# Reshaping a nanobody against a Paenibacillus thioesterase

The surface covered by this nanobody (VHH) was a patchwork of helices and loops on a thioesterase from Paenibacillus. It combined leucines and aromatic rings with exposed backbone groups and several charged side chains.

The target sequence, which may be one domain of the enzyme: MNPQSMDSSWLHIPNPRPDARLRLVCFPYAGGSAAIYRDWPTALSSEIEVVAIQLPGRGSRFLDKPIGDLTGNIEPILAALIPYLEDKPFVLFGHSMGAMLAYESAKRLERTLPGSLKHLFVSAFQAVQLPRTDRERYLLSDKELKEELRRLNGTPEALLQNDELMELYLPTIRMDMQLCDTYAYEECSPLACALTAFGGVADTGISEEDMQAWETQTGEAFELYMLPGDHFFIHSESEQLLQLLSRKLEQILHSSALS

The starting nanobody: EVQLVESGGGLVQPGGSLTLSCAASGFTVSRVITAWYRQAPGKKRELVAGIAPNGKTKYADSVKGRFTISRDNAKNSVYLQMNSLRAEDTAVYYCAAIIYEPNYRGFNDFYWGQGTLVTVSS

Computed backbone of the complex, before any changes:
């Protein structure tokens, strides 16, 4: 595998920028792939290299068995990330399931690459210390799970109407939901980096208070932005989200701690 | 236009062998995931074997050690060598292209051939 044009199977870098000053590592929501972040480099400064996590069971890894537990995902993610991130500072972004993975990666990366993580961005996932209200979605029947996906408005209707395709994708989606539903937060010290949270005003599953509670997970600055849209505002409000994100990334790029 | 045409199915006795072929057009087989699926009467379509662009292969547990997927990039074709066939291998076998050009939500597109029938009986 060529390190400049290909990463490990866990890392996708669609627009390599070897001279970038900062890496943005992006984690997908349940059922999603690295393709979520395909166009993000064009919306962000050339000083930023986007590194999108590709989980097994989707996209280029469709033939790989999906993994439904935290340790089984986090360990190989970090094994791929640490060698790649050693040379410059980085930030993490995650949406929904991806926010939980980004947080758990942040805790571990602060220990293994101290001082290099400059910011955590979490989107559409309640603060990890809060009790979860939905721990059994992965146990739903295929029919019930399909209707849950329709309610969440995160799956194309053309796919939902194609029973053969849904049978191919449901196992991956179910394992991603199992990861979220069975996630167990272990209390630990707040992060030593700043944290920005994004929530959706119309996200019926995650309130503004649920996102505000992320403040306790950092010992540094905290900001919350509530965007219009439902759980999938990462797509419906992508322009506004990327404008906010880009502004924060510019502040990081120009900080004396990075130079 | 993406097209997949299977051939090589037929009637074979238990313990026998068959080779299935899949001629592809409209895409390059070495640049996508290609796979063989099968569907027995009254059952769901299931993965039999797949091959990724980098050559990594995967097999269903029920066929591992008996079936081999391969591809010929010059002929833009994918093959399934089936050995030690059993009655439970009876199915319509479909060639699939799994193309990573997802919508913005990250799903693959699937393209199917018409299928070729394999019947294993004495």

Residues are numbered sequentially along each chain, not by an antibody scheme. All structures were predicted, and all outcomes came from scoring their interfaces rather than from measurement.

Of the nanobody's binding loops, CDR3 covered the most ground. It touched the target loop from Gly59 to Asp64, the largely nonpolar stretch from Pro156 to Tyr169, and the areas around target Ala35 and His235. Binder Ile33 in CDR1 and Lys58 in CDR2 rested against target Leu63, while binder Lys44, Arg45 and Lys56 formed salt bridges with target Asp142, Glu164 and Asp64, respectively. Each step applied swaps chosen by a script to the best design so far.

## 1. I98V

The CDR3 swap I98V scored below the starting design and was dropped. Binder Ile98 lay against target Phe62, and valine still reached that ring. Valine is one carbon smaller, so it probably filled the space less snugly. A contact can persist while its quality declines.

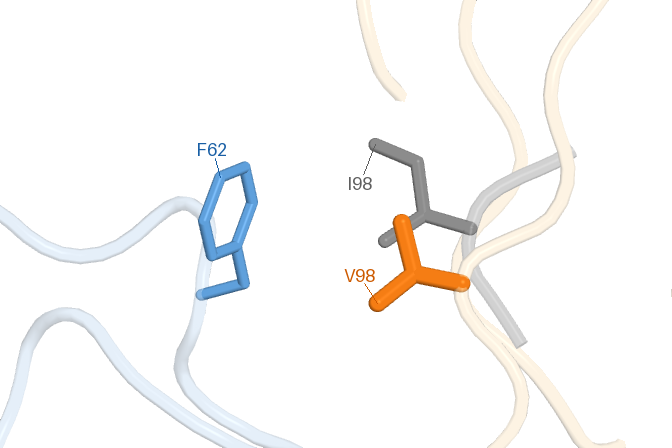
I98V beside target Phe62, with the old side chain in gray, the new one in orange and the target in blue. Throughout, dashed lines are the polar contacts of just the one model drawn; the text counts only contacts that most of the models share.

## 2. F107M

With F107M, also in CDR3, the modelled interface held about level, so phenylalanine stayed. Its ring had touched target Thr155, Pro156, Leu159 and Tyr169, whereas the flexible, nonpolar methionine kept only Leu159 and Tyr169. Binder Tyr104 meanwhile moved from target His235 to Pro156, which may have offset part of the loss.

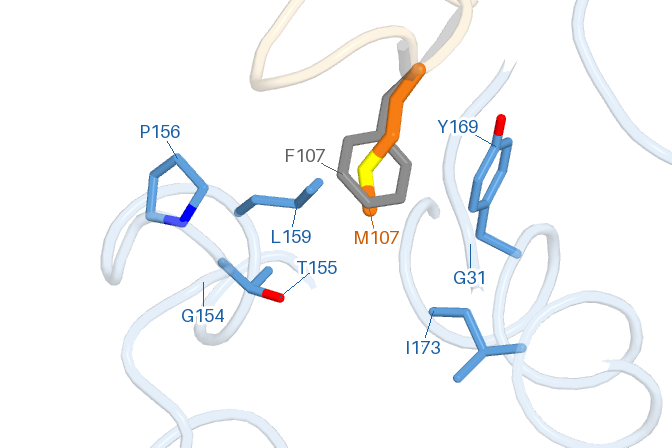
F107M among target Thr155, Pro156, Leu159 and Tyr169.

## 3. R105Q/F110K

The pair R105Q/F110K was predicted to destabilize the complex severely and was discarded. Binder Arg105 had hydrogen-bonded to the backbone of target Gly154 and leaned on His235. Binder Phe110 had nestled among target Phe62, Leu165, Leu168 and Tyr169.

The variant could not be placed reliably, so its contacts were unknown. Putting a charged lysine in those greasy surroundings was a plausible cause, but this step did not separate the swaps.

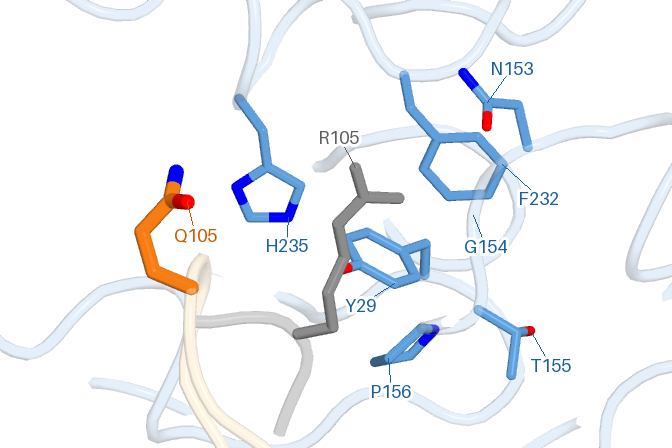
R105Q near target Gly154 and His235, with the variant laid onto the earlier design's pose.

## 4. R105F

R105F scored about the same as the starting design and was not kept. Phenylalanine gave up arginine's contacts with target Gly154 and His235 and settled against Pro156. Binder Gly106 also lost its backbone hydrogen bond to target Ser33. Aromatic rings often stack well on proline, and this new packing may have roughly balanced the losses.

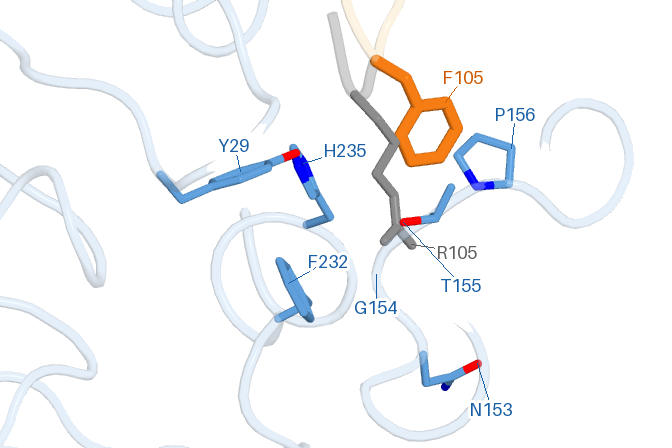
R105F with target Gly154, Pro156 and His235.

## 5. G50N

After G50N in CDR2, the modelled interface deteriorated sharply, and glycine was retained. Binder Gly50 had only grazed target Leu63, and the variant had no dependable orientation on the target. Glycine lacks a side chain and permits unusual backbone angles, so it may have been providing room or supporting the local fold.

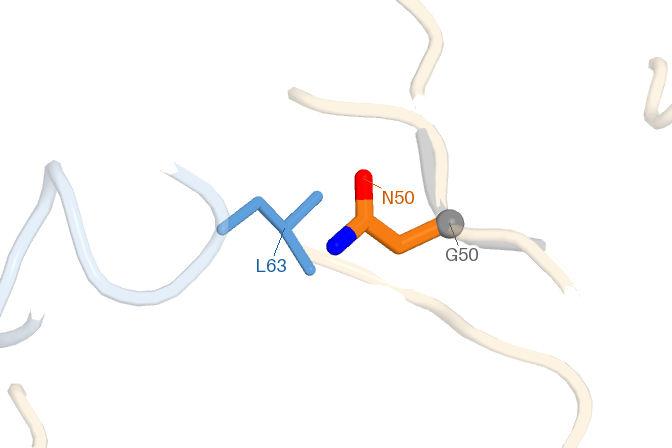
G50N near target Leu63, with the variant superimposed on the earlier design's pose.

## 6. Y104M

The predicted effect of Y104M in CDR3 was neutral, leaving the starting design in place. Binder Tyr104 had rested on target His235, while methionine found no lasting partner. The hydrogen bond from binder Gly106 to target Ser33 disappeared too, suggesting that neither interaction was essential here.

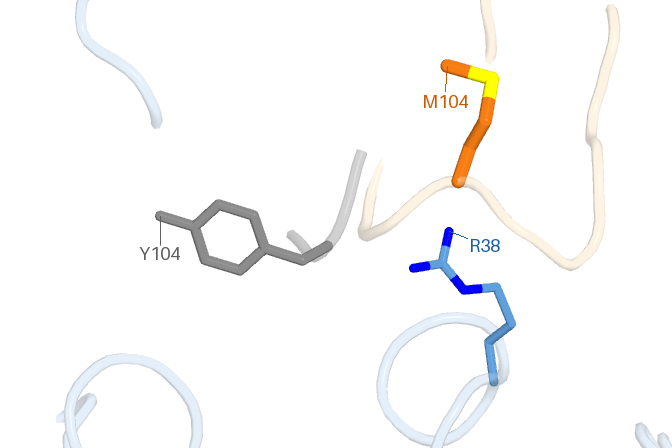
Y104M near target Arg38, with the old binder laid onto the new pose.

## 7. F107I

F107I scored roughly level with the starting design and was set aside. Isoleucine kept target Pro156, Leu159 and Tyr169 within reach but lost Thr155, and binder Phe110 lost contact with target Tyr169. A branched nonpolar side chain could apparently stand in for the ring, though with no advantage in this sequence.

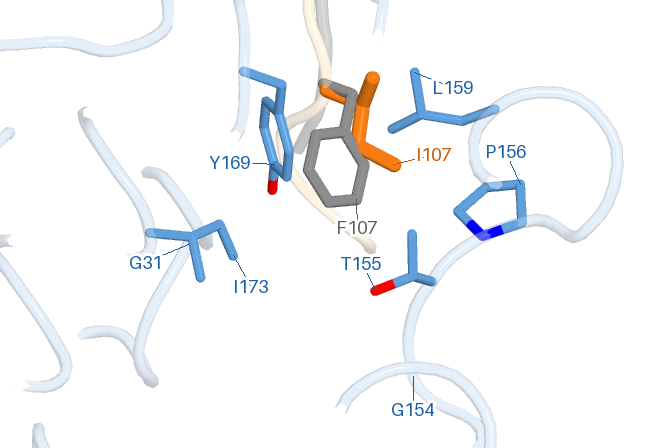
F107I surrounded by target Thr155, Pro156, Leu159 and Tyr169.

## 8. Y104W/G106N

Together, Y104W/G106N were predicted neither to stabilize nor to destabilize the complex appreciably, and neither was carried forward. Tryptophan preserved the aromatic contact with target His235. Asparagine lost glycine's backbone hydrogen bond to target Ser33 without finding a regular partner, and binder Arg105 lost its bond to target Gly154. These hydrogen bonds again seemed dispensable.

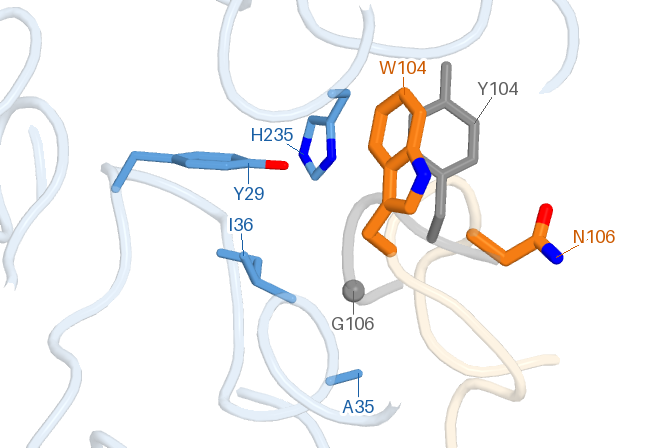
Y104W/G106N with target Tyr29, Ala35, Ile36 and His235, the old binder overlaid on the new pose.

## 9. E101D/P102R

The modelled interface improved with E101D/P102R, and this CDR3 variant became the best design so far. Binder Glu101 had made no consistent contact, whereas Asp101 hydrogen-bonded through its backbone to target Arg38. Binder Pro102 had sat against target Ala35, and its arginine replacement merely brushed Arg38.

Elsewhere, binder Lys44 gained a salt bridge with target Glu167, while binder Tyr100 lost its hydrogen bonds to target Ser33 and Ala35 and its packing on Ala35. Because the new bond to Arg38 used backbone atoms, a change in loop shape after removal of the rigid proline was one possible explanation. Neither swap could be credited alone.

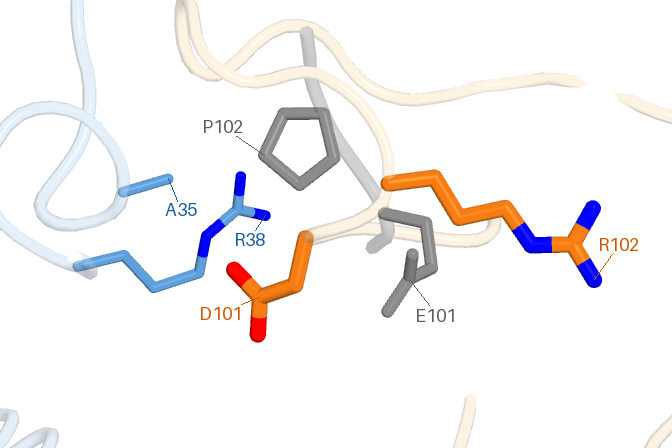
E101D/P102R beside target Ala35 and Arg38.

## 10. G50E/Y104G

G50E/Y104G scored far below the best design so far and was rejected. Beforehand, binder Gly50 had only skimmed target Leu63, and binder Tyr104 had lightly touched target Ala35, Ile36 and Arg38. The variant's placement was too uncertain to interpret. The result echoed G50N and fitted a need for space at position 50, although a glycine at 104 could also have loosened CDR3.

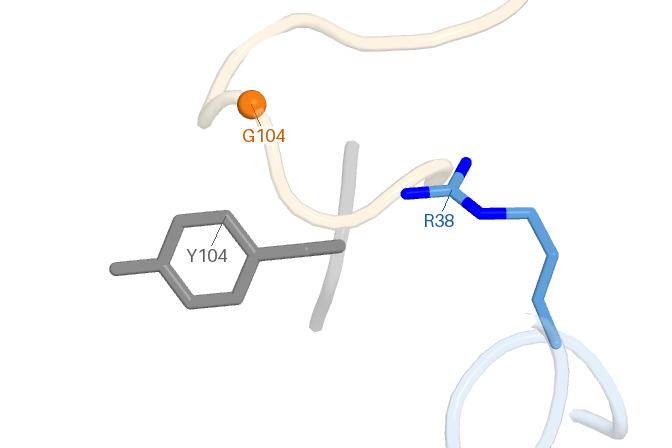
Y104G near target Arg38, with the variant placed on the earlier design's pose.

## 11. I98R

I98R had a strongly negative predicted effect, so isoleucine remained. The swap replaced a compact nonpolar partner for target Phe62 with a long, charged one, and no trustworthy arrangement of the complex emerged. Taken with I98V, this suggested that the position was sensitive to size and probably to polarity as well.

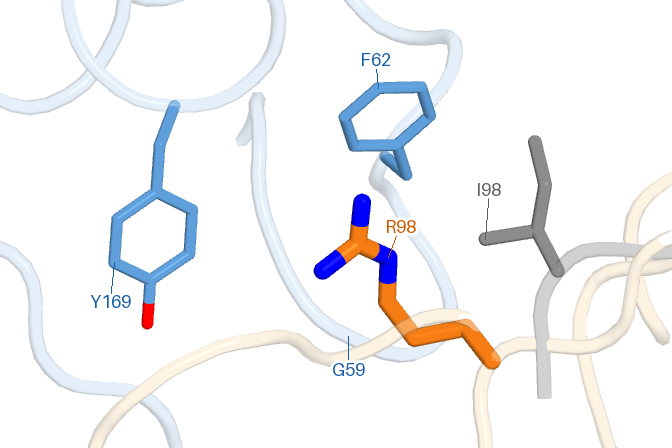
I98R with target Gly59, Phe62 and Tyr169.

## 12. F107G

F107G left the modelled interface about as favorable as before and was not adopted. Phenylalanine had contacted target Thr155, Pro156, Leu159 and Tyr169, while glycine made only glancing contact with Tyr169. The contacts did not explain why removing the ring cost so little. A residue's footprint can be a poor guide to its net contribution.

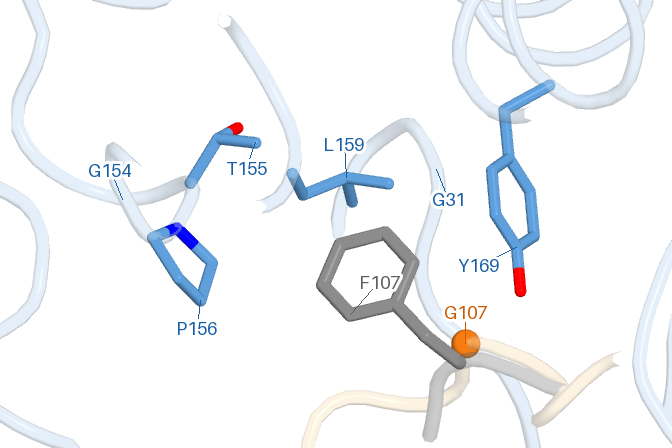
F107G facing target Thr155, Pro156, Leu159 and Tyr169.

## 13. I33S/G106L

I33S/G106L was predicted to destabilize the complex greatly and went no further. Binder Ile33 had fitted against target Ser60, Phe62 and Leu63, whereas serine offered just a hydrogen bond to the Ser60 backbone. At binder position 106, leucine traded glycine's bond to target Ser33 for packing against Tyr29, Gly154 and Thr155 and a backbone-to-backbone bond with Gly32.

Binder Tyr100 also regained target Ala35, and binder Phe107 exchanged target Pro156 for Ile173. Lost nonpolar cover on the Phe62 loop, or strain from accommodating leucine, may have outweighed the new contacts, but neither swap was tested alone.

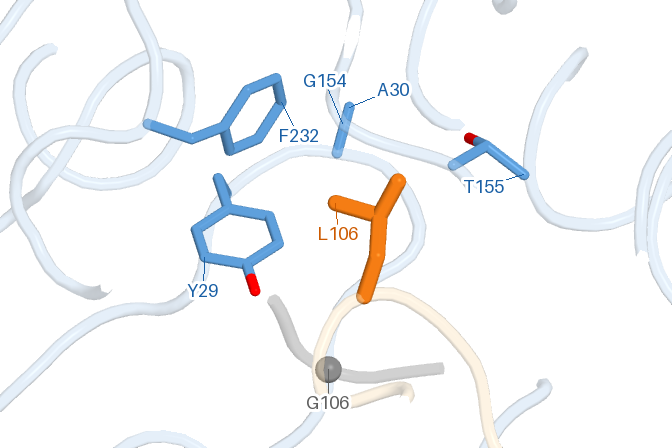
G106L among target Tyr29, Gly154 and Thr155, with the old binder laid onto the new pose.

## 14. R105W

R105W was predicted to stabilize the complex, and it joined E101D/P102R in the best design so far. Tryptophan lay against target Pro156, replacing arginine's hydrogen bond to Gly154 and contact with His235. Binder Leu47 lost its contact with target Leu63.

The broad indole ring may have covered the proline particularly well. Phenylalanine had reached the same residue without benefit in step 4, although that comparison was imperfect because it preceded E101D/P102R.

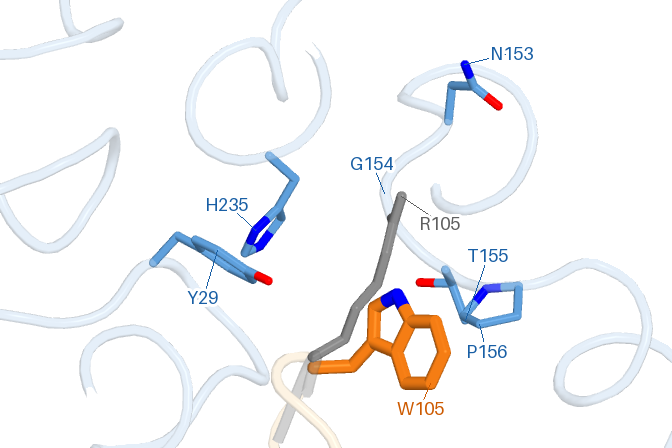
R105W alongside target Gly154, Pro156 and His235.

## 15. W105I

With W105I the modelled interface deteriorated, so tryptophan stayed. Isoleucine still touched target Pro156 and even added Leu159, so the loss was not a matter of missing partners. A wide, flat ring probably matched the proline better than a short, branched chain did.

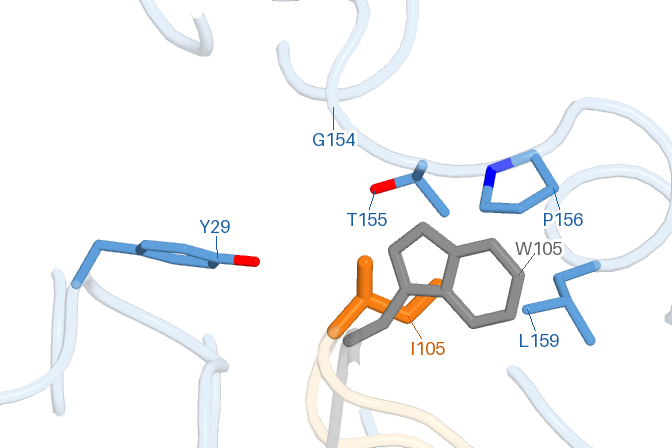
W105I next to target Pro156 and Leu159.

## 16. F107I

The predicted effect of F107I was positive this time, and the swap was kept. In the best design so far, binder Phe107 had rested only on target Leu159 and Tyr169. Isoleucine retained those and added Leu165, while binder Ile33 picked up contact with target Phe62.

The same swap had been neutral in step 7, before E101D/P102R and R105W. With binder Trp105 now covering target Pro156, isoleucine may have suited the remaining space among the leucines better than phenylalanine. The value of a swap can depend on its neighbors.

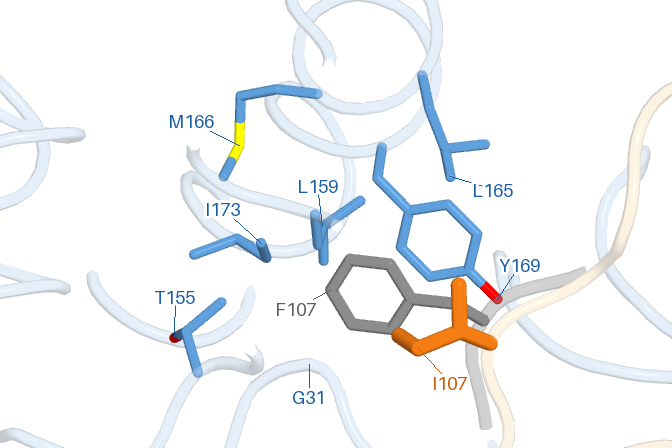
F107I among target Leu159, Leu165 and Tyr169.

## The final design and what the target wants

The overall best design carried E101D/P102R/R105W/F107I, all in CDR3. It scored far above the starting design and its interface was predicted with confidence, though whether it really binds is unknown.

Its sequence: EVQLVESGGGLVQPGGSLTLSCAASGFTVSRVITAWYRQAPGKKRELVAGIAPNGKTKYADSVKGRFTISRDNAKNSVYLQMNSLRAEDTAVYYCAAIIYDRNYWGINDFYWGQGTLVTVSS

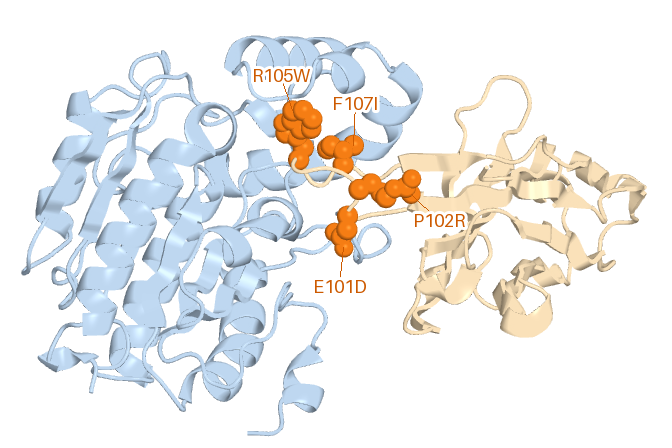
The whole final complex, with the target in pale blue, the binder in pale orange and the side chains that differ from the start as orange spheres.

The predictions favored nonpolar cover over target Phe62 and Leu63 and the stretch from Pro156 to Tyr169. On the binder, that meant isoleucine at 98 against Phe62, tryptophan at 105 against Pro156 and, once the other swaps were present, isoleucine at 107 against Leu159, Leu165 and Tyr169. Binder Ile33 and Phe110 belonged to the same cover and looked worth preserving, though each was changed only in a pair. Binder Asp101 and Arg102 were favored together near target Arg38.

Polar contacts completed the modelled interface. Binder Asn108 hydrogen-bonded to target Gly59 and Tyr169, and binder Lys58 to the backbone of target Leu63. Binder Lys44, Arg45 and Lys56 paired with target Glu167, Glu164 and Asp64, respectively. No swap tested these binder positions.

The predictions argued against shortening or charging binder Ile98, replacing Gly50 with a larger polar residue, and combinations that made position 33 or 110 polar. Position 104 tolerated methionine and, within a pair, tryptophan, while several hydrogen bonds around CDR3 were lost at little apparent cost. Overall, the predictions favored well-fitted nonpolar side chains over simply adding contacts.